# Side-chain swaps in a minibinder against a phage XkdN-like protein

Target, a phage XkdN-like protein from Peptoniphilus: MEKNLNYFMPEVAKGKRENFEIVVSDRFVDEDGNPVAWTFRLLSAKEIDDLKNAAIVKKNKSLLKVDTKKLIVDTISETIIYPNLKSEELQNAYGAMNISELLDKMLEGREYERFTDKLMKAQGFMDDPDVIIGDAKN

Starting minibinder, 68 residues: MTLEEMKEKVLSMIESEKKGSYEILWKEAHVVLAILKDFKDNHPSADIRKGAAKLRFFVRFLLKRYLQ

Here is the predicted structure of the unmutated complex.
């Protein structure tokens, strides 16, 4: 007797998460004084693999060199929905030529480190399979 | 290379990852992972434990993809 697949059908399964929010900095507030969260889309497993592979800058039989700064910036670039960090208007307002420069100008160093750590954990880049789900809280 | 020398190399790799990159020799990768697991679980510095956990995750992914 083969187990049925009904529990795994898309019409029965809970919807996948598509987006999540991070309050990157409390310096960006709305009209009521509430911090405006930044919105990111979740990556697929294939997209995560592609981003990790693109961060490999040198490979031969003996040596592998990995650019983790590129991995982080590319992840931000591929997932940011709001604010639009690719906006020429926003970049010009800060005197930035790209997303990396824009983030350096918008954020304090500690805000950047905290934000990128949360983002990479939420996307699953840094989670150890043995330690995983609790770290998403903060 | 002695175990102590490899431990110093792994500390250097953790520091390099914080600066935005790291390098790994393929033949050393399994020893590096063993040291990273020990550092993640047992190192007295919280900064090193966090860095070891982060780097260990990336190295495990690379070994899965590239040592087959």
């Amino acid at each position: 007797m083969e187990k049925n697949l009904n529990y795994f059908m898309p019409e029965v399964a809970k919807g996948k998460r598509e987006n999540f929010e991070i309050v990157v900095s409390d310096r960006f507030v709305d009209e009521d004084g509430n911090p405006v969260a930044w919105t990111f889309r979740l990556l697929s497993a294939k997209e995560i693999d592609d981003l990790k592979n693109a961060a490999i800058v040198k490979k031969n039989k003996s040596l592998l060199k990995v650019d983790t700064k590129k991995l982080i910036v590319d992840t931000i670039s591929e997932t940011i929905i709001y604010p639009n960090l690719k906006s020429e208007e926003l970049q010009n307002a800060y005197g930035a030529m790209n997303i990396s420069e824009l983030l350096d100008k918008m954020l304090e160093g500690r805000e950047y480190e905290r934000f990128t750590d949360k983002l990479m954990k939420a996307q699953g880049f840094m989670d150890d399979p043995d330690v995983i789900i609790g770290d998403a809280k903060n | 290379m002695t175990l102590e020398e490899m431990k110093e190399k792994v500390l250097s790799m953790i520091e390099s990852e914080k600066k935005g990159s790291y390098e790994i020799l393929w033949k050393e990768a399994h020893v590096v992972l063993a040291i990273l697991k020990d550092f993640k679980d047992n190192h007295p510095s919280a900064d090193i434990r966090k860095g070891a956990a982060k780097l260990r995750f990336f190295v495990r992914f690379l070994l899965k993809r590239y040592l087959q």

The site combines an exposed target strand with neighboring helices and loops. In the starting model, binder residues 20–26 form backbone hydrogen bonds along target S62–K69. The binder's third helix lays nonpolar side chains against target I56, L64, V66, L71, F125 and M126, while its basic residues pair with target aspartates.

All structures and binding outcomes here are computed predictions, not measurements. Each candidate is compared with the baseline, the best design so far, which is initially the starting sequence. Swaps are always in the binder.

## 1. L25I and R56K

Binder L25, on the strand, rests against target L63, and binder R56, on the third helix, forms a salt bridge with target D128. Swapping both is computed to be strongly unfavorable, and neither change is kept. No reliable complex emerges. Both swaps preserve chemical class, so side-chain shape or reach may matter.

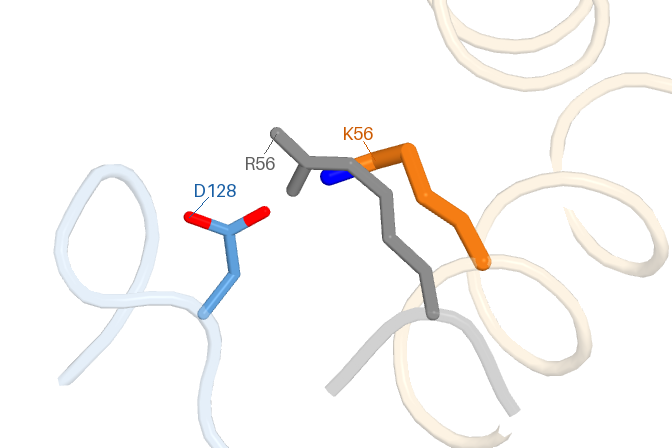
R56K overlaid on the baseline pose near target D128, with the old side chain gray, the new one orange and the target blue. Dashes in these pictures mark polar contacts in a single prediction; the text goes by what most predictions agree on, which may be fewer bonds.

## 2. E23R and L62N

On the binder's strand, E23 touches target L63 and K65, while third-helix L62 meets target I56, L64 and V66. The candidate scores far below the baseline and is dropped. Its placement is uncertain, but arginine could repel target K65, and asparagine brings a polar amide to a nonpolar patch.

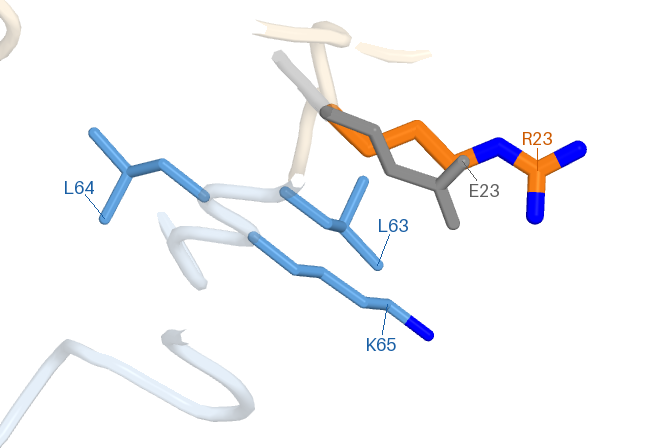
E23R with target L63, L64 and K65.

## 3. F57L and R65D

In the third helix, binder F57 covers target G124–D128, and binder R65 pairs with target D49. This candidate comes out far behind in the prediction, so the baseline stands. New contacts cannot be assigned. Leucine may cover less of the target loop, and aspartate would put like charges where a salt bridge was.

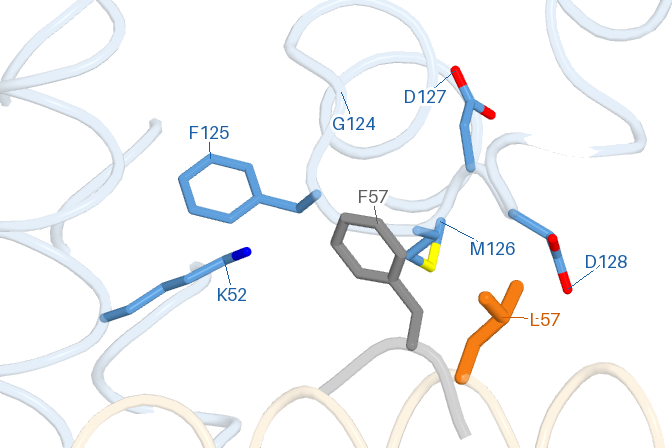
F57L overlaid on the baseline pose, with target K52 and G124–D128.

## 4. A53N and F61Y

Binder A53 has no consistent target partner, whereas F61, two helical turns along, lies against target K52. By the model, the candidate is much less likely to bind, and it is set aside without a dependable pose. Asparagine may destabilize the helix, or the tyrosine hydroxyl may lack a partner.

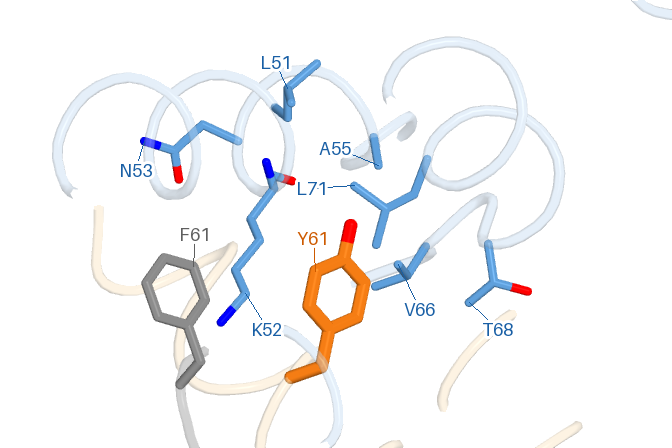
F61Y overlaid on the baseline pose, with target residues including K52, A55 and L71.

## 5. Y22H and L25Y

Binder Y22 pairs its backbone with target V66 and contacts target V66 and T68. On the same strand, L25 touches target L63. The candidate is expected to be a much weaker binder and is discarded. Its contacts are unresolved, though a smaller, more polar ring at 22 or extra bulk at 25 could disturb strand pairing.

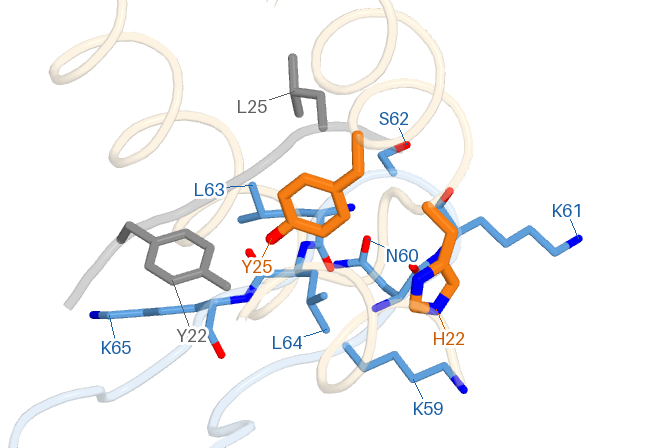
Y22H and L25Y overlaid on the baseline pose, with target K59–K65.

## 6. E17L and F61W

Binder E17, in the first helix, touches target T68 and hydrogen-bonds to it through its backbone. Binder F61 contacts target K52. The pair scores below the baseline and is not retained. The model cannot place it reliably, leaving lost polarity at 17 and crowding by tryptophan as possible causes.

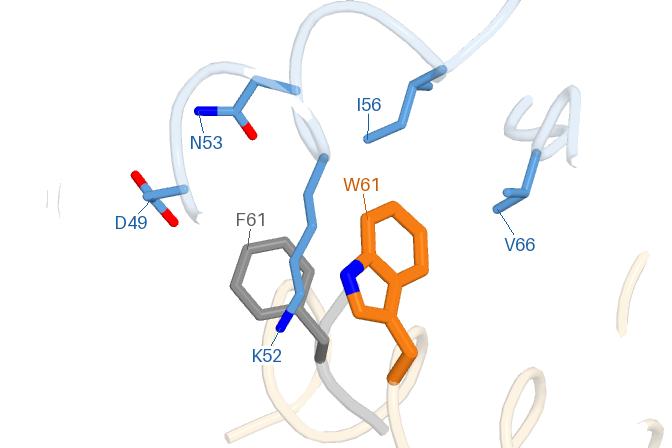
F61W with target D49, K52, N53, I56 and V66.

## 7. W26Y and L62F

Binder W26 begins the second helix, lying along target K61–L64 and hydrogen-bonding to the backbone of target N60 and S62. Binder L62 contacts target I56, L64 and V66. Together the swaps are computed to be highly unfavorable, and the baseline holds. Without a trustworthy structure, this candidate cannot show which change is responsible.

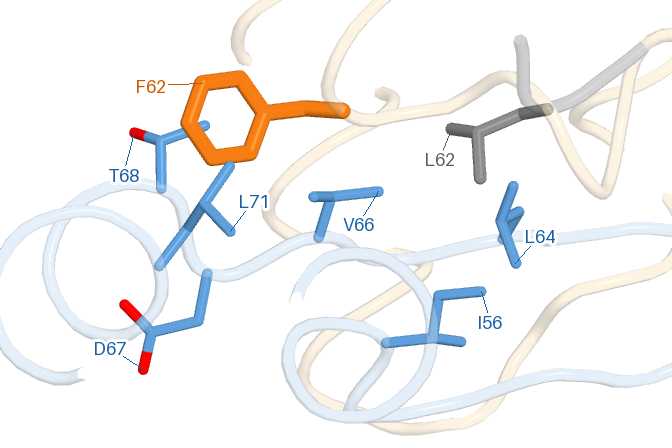
L62F overlaid on the baseline pose, with target I56, L64, V66–T68 and L71.

## 8. L62F

Here binder L62, facing target I56, L64 and V66, changes alone. The candidate falls far behind in the prediction, so leucine stays. No clear binding mode appears. In this baseline, the space beside the target strand may accommodate a rigid ring poorly.

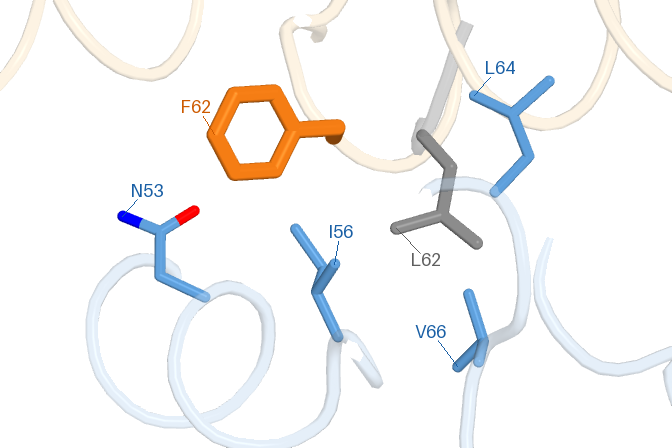
L62F with target N53, I56, L64 and V66.

## 9. F61R

Arginine replaces binder F61, the ring beside target K52. The model makes this candidate far less likely to bind, and it is dropped. Its geometry is uncertain, but a ring can rest on lysine's hydrocarbon stem, whereas arginine probably introduces repulsion between positive charges.

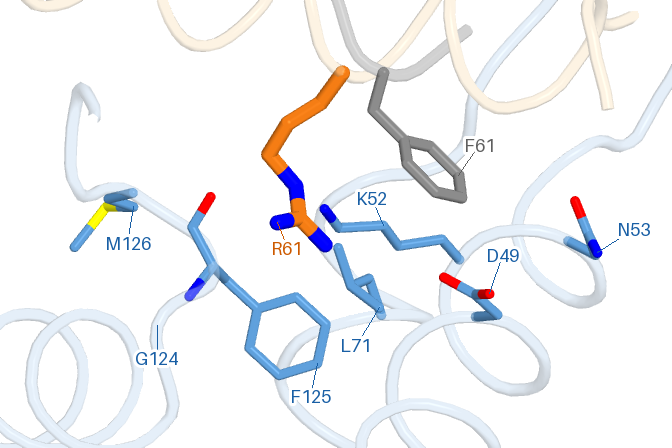
F61R overlaid on the baseline pose, with target residues including D49, K52, L71 and F125.

## 10. F57N

Binder F57, which spreads across target G124–D128, becomes asparagine. The result scores far below the baseline, which is retained. The new contacts are undetermined, though a small amide presumably cannot replace the ring's nonpolar contact with target F125 and M126.

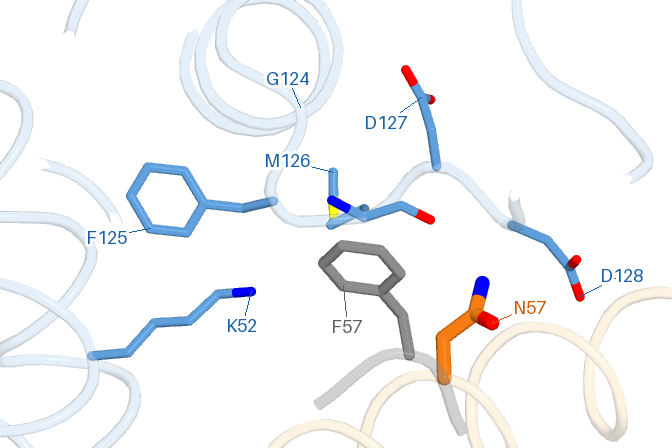
F57N overlaid on the baseline pose, with target K52 and G124–D128.

## 11. G20N

Binder G20 sits in the loop before the strand, making backbone hydrogen bonds with target T68 and K69. Asparagine here is computed to be unfavorable, and glycine stays. The complex is poorly defined. Glycine's flexibility and lack of a side chain may allow the close approach these bonds need.

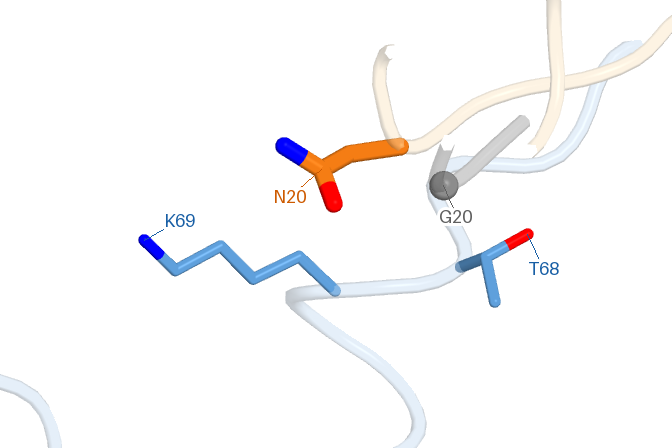
G20N with target T68 and K69.

## 12. E17L and Y22D

Binder E17 and Y22 both touch target T68, and Y22 also pairs with target V66. A much weaker binder is expected from these swaps, so neither is kept. No pose is secure. Aspartate removes the aromatic surface and generally suits strands poorly, although E17L may contribute too.

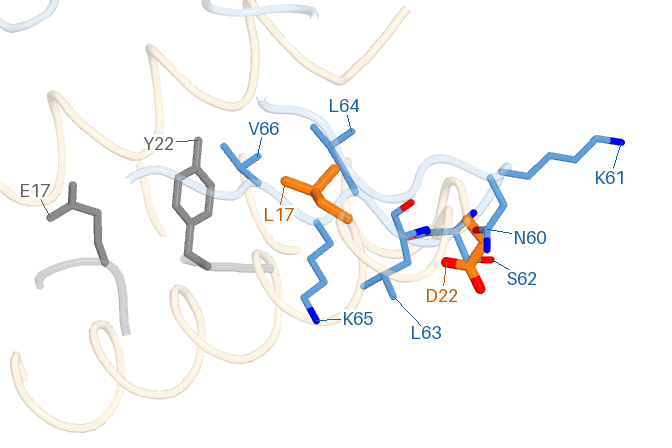
Y22D and E17L overlaid on the baseline pose, with target N60–V66.

## 13. W26L

Leucine replaces binder W26, which lines the target's turn at N60–S62 and reaches target L63 and L64. This candidate comes out far behind in the prediction and is discarded. Its contacts cannot be read reliably, but leucine plausibly lacks the broad face and side-chain hydrogen-bond donor that suit this turn.

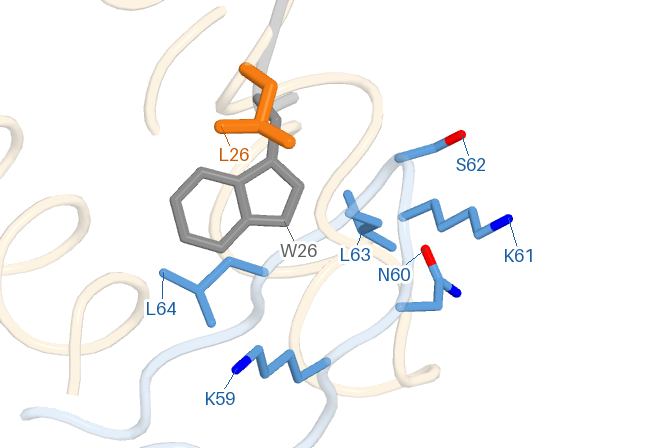
W26L overlaid on the baseline pose, with target K59–L64.

## 14. S21R and F57N

Binder S21, on the strand, only grazes target V66–T68, while binder F57 covers target G124–D128. The combination scores far below the baseline and is dropped, with no settled pose. F57N alone carries a large penalty, so it could explain the result, and S21R provides no evident rescue.

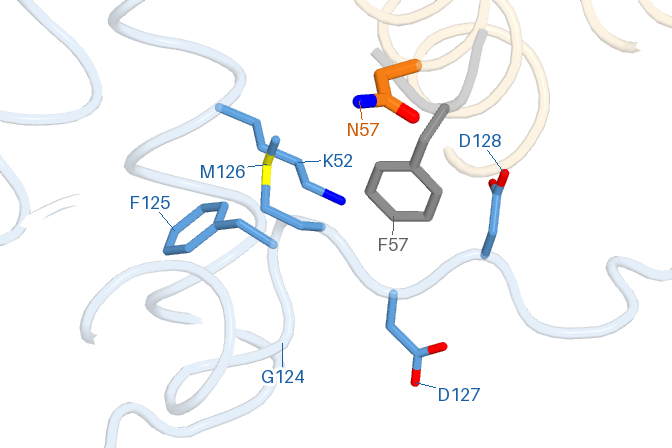
F57N with target K52 and G124–D128.

## 15. L25F

Binder L25, across the paired strands from target L63, becomes phenylalanine. Binding is much less likely by the model, and leucine remains. The arrangement is unresolved. Since both side chains are nonpolar, size or shape is the more probable difficulty.

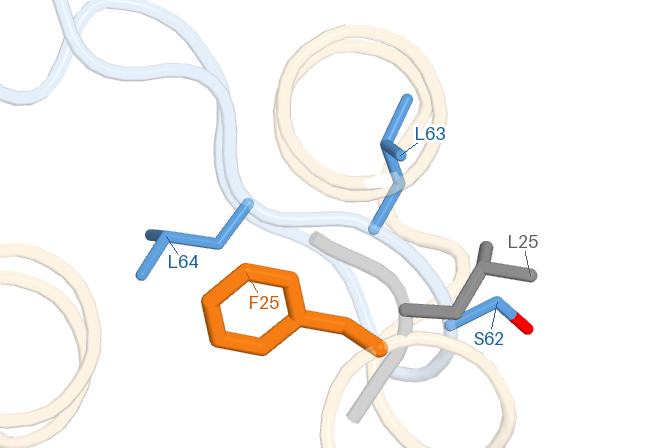
L25F overlaid on the baseline pose, with target S62, L63 and L64.

## 16. I24L and R56T

Binder I24 pairs its backbone with target L64, and binder R56 bridges to target D128. These swaps are computed to be very unfavorable and are not carried forward. The model offers no firm contacts. Losing strand-favoring β-branching at 24, or positive charge at 56, could be responsible.

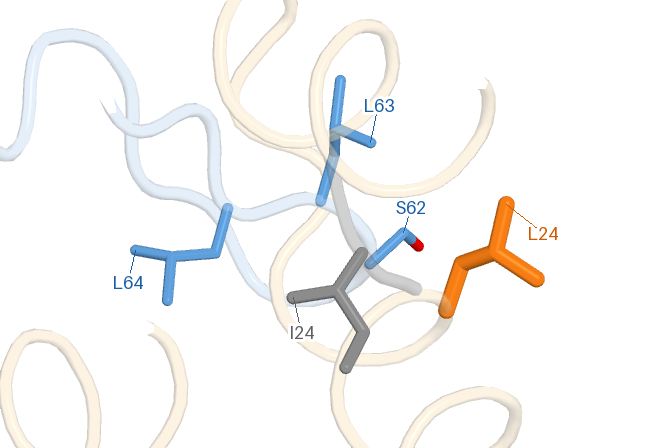
I24L overlaid on the baseline pose, with target S62, L63 and L64.

## 17. I24A and L25Y

These neighbors on the binder's strand meet target L64 and L63, respectively. The prediction puts the candidate far behind, leaving the baseline unchanged. Its pose is doubtful. Alanine may loosen the strand, while tyrosine may share the difficulty of phenylalanine at 25.

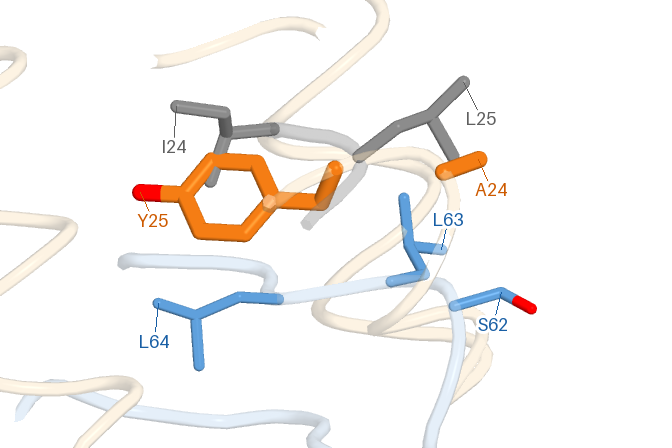
I24A and L25Y overlaid on the baseline pose, with target S62, L63 and L64.

## 18. Y22F and W26Y

Binder Y22 lies against target V66 and T68. Binder W26 lines target K61–L64 and donates a hydrogen bond to the backbone of target N60. The candidate scores far above the baseline and replaces it, carrying both swaps forward.

F22 preserves the earlier contacts without a hydroxyl. Y26 retains the packing and the backbone pairing with target S62, but its side-chain hydrogen bond goes to the backbone of target L63. In the third helix, binder F57 gains target M120, F58 gains target I72, and F61 gains target M126. The binder may therefore be seated better overall, though neither swap can be credited alone.

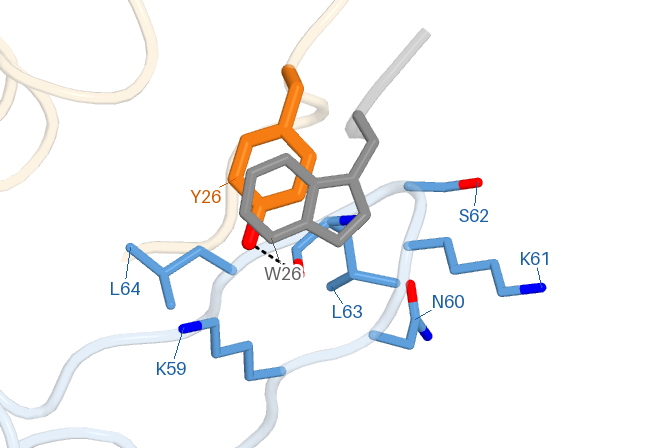
W26Y with target K59–L64.

## 19. L62F

In the baseline carrying F22 and Y26, binder L62 contacts target K52, V66 and L71. With phenylalanine there, the candidate is expected to be a stronger binder, and it becomes the baseline.

F62 keeps those partners and adds target A55. Neighboring binder F61 gains target L71 and loses target M126. The same swap is strongly disfavored in candidate 8, where the original leucine faces target I56, L64 and V66, so the altered seating probably makes room for the ring. Candidate 7 differs from this design only by having Y22, which shows that Y22F matters greatly to the prediction when Y26 and F62 are present.

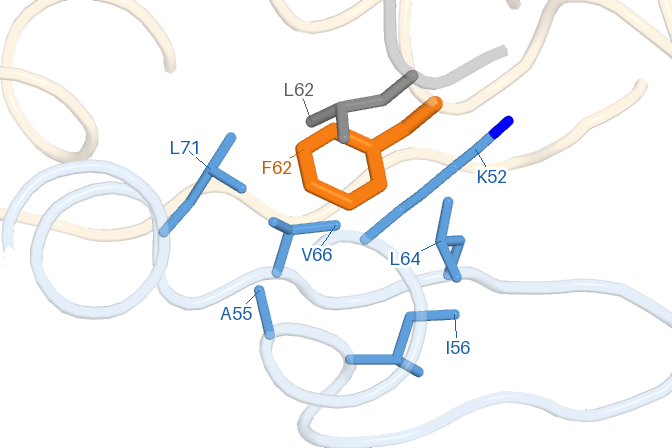
L62F with target K52, A55, I56, L64, V66 and L71.

## The best design and what the target favors

The best design overall carries Y22F, W26Y and L62F: MTLEEMKEKVLSMIESEKKGSFEILYKEAHVVLAILKDFKDNHPSADIRKGAAKLRFFVRFFLKRYLQ

It comes out far ahead of the start in the prediction, with a confidently modelled interface.

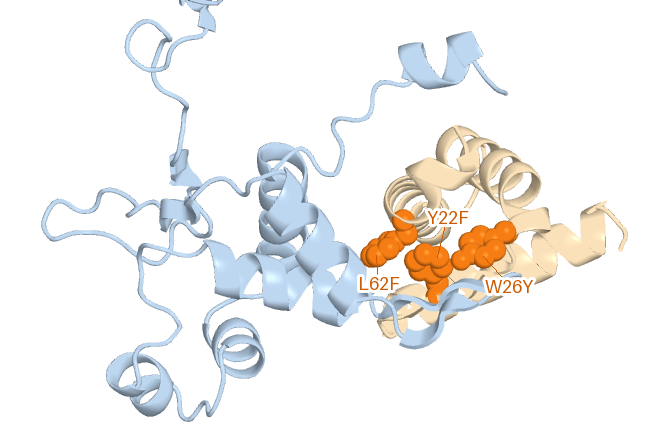
The whole final complex, with the target pale blue, the binder pale orange and the swapped side chains F22, Y26 and F62 as orange spheres.

The predictions favor a binder that pairs with the target strand through the backbone at positions 20, 22, 24 and 26. The preferred side chains are glycine at 20, phenylalanine at 22 over target V66 and T68, leucine at 25 against target L63, and tyrosine at 26 along the target's turn. Isoleucine stays at 24, although its alternatives appear only in paired swaps.

On the third helix, the favored face is aromatic. Binder F57 covers target F125 and M126, and F58 meets target T68, L71 and I72. Binder F61 and F62 both contact target K52 and L71. Basic residues border this face in the final model, with binder K50 pairing with target E113, and binder R56 and R60 with target D130, though no single swap tests their value.

The predictions disfavor asparagine at binder position 20 or 57, phenylalanine at 25, leucine at 26 and arginine at 61. At position 62 the preference depends on the rest of the interface: among these candidates, phenylalanine is favored only alongside both F22 and Y26.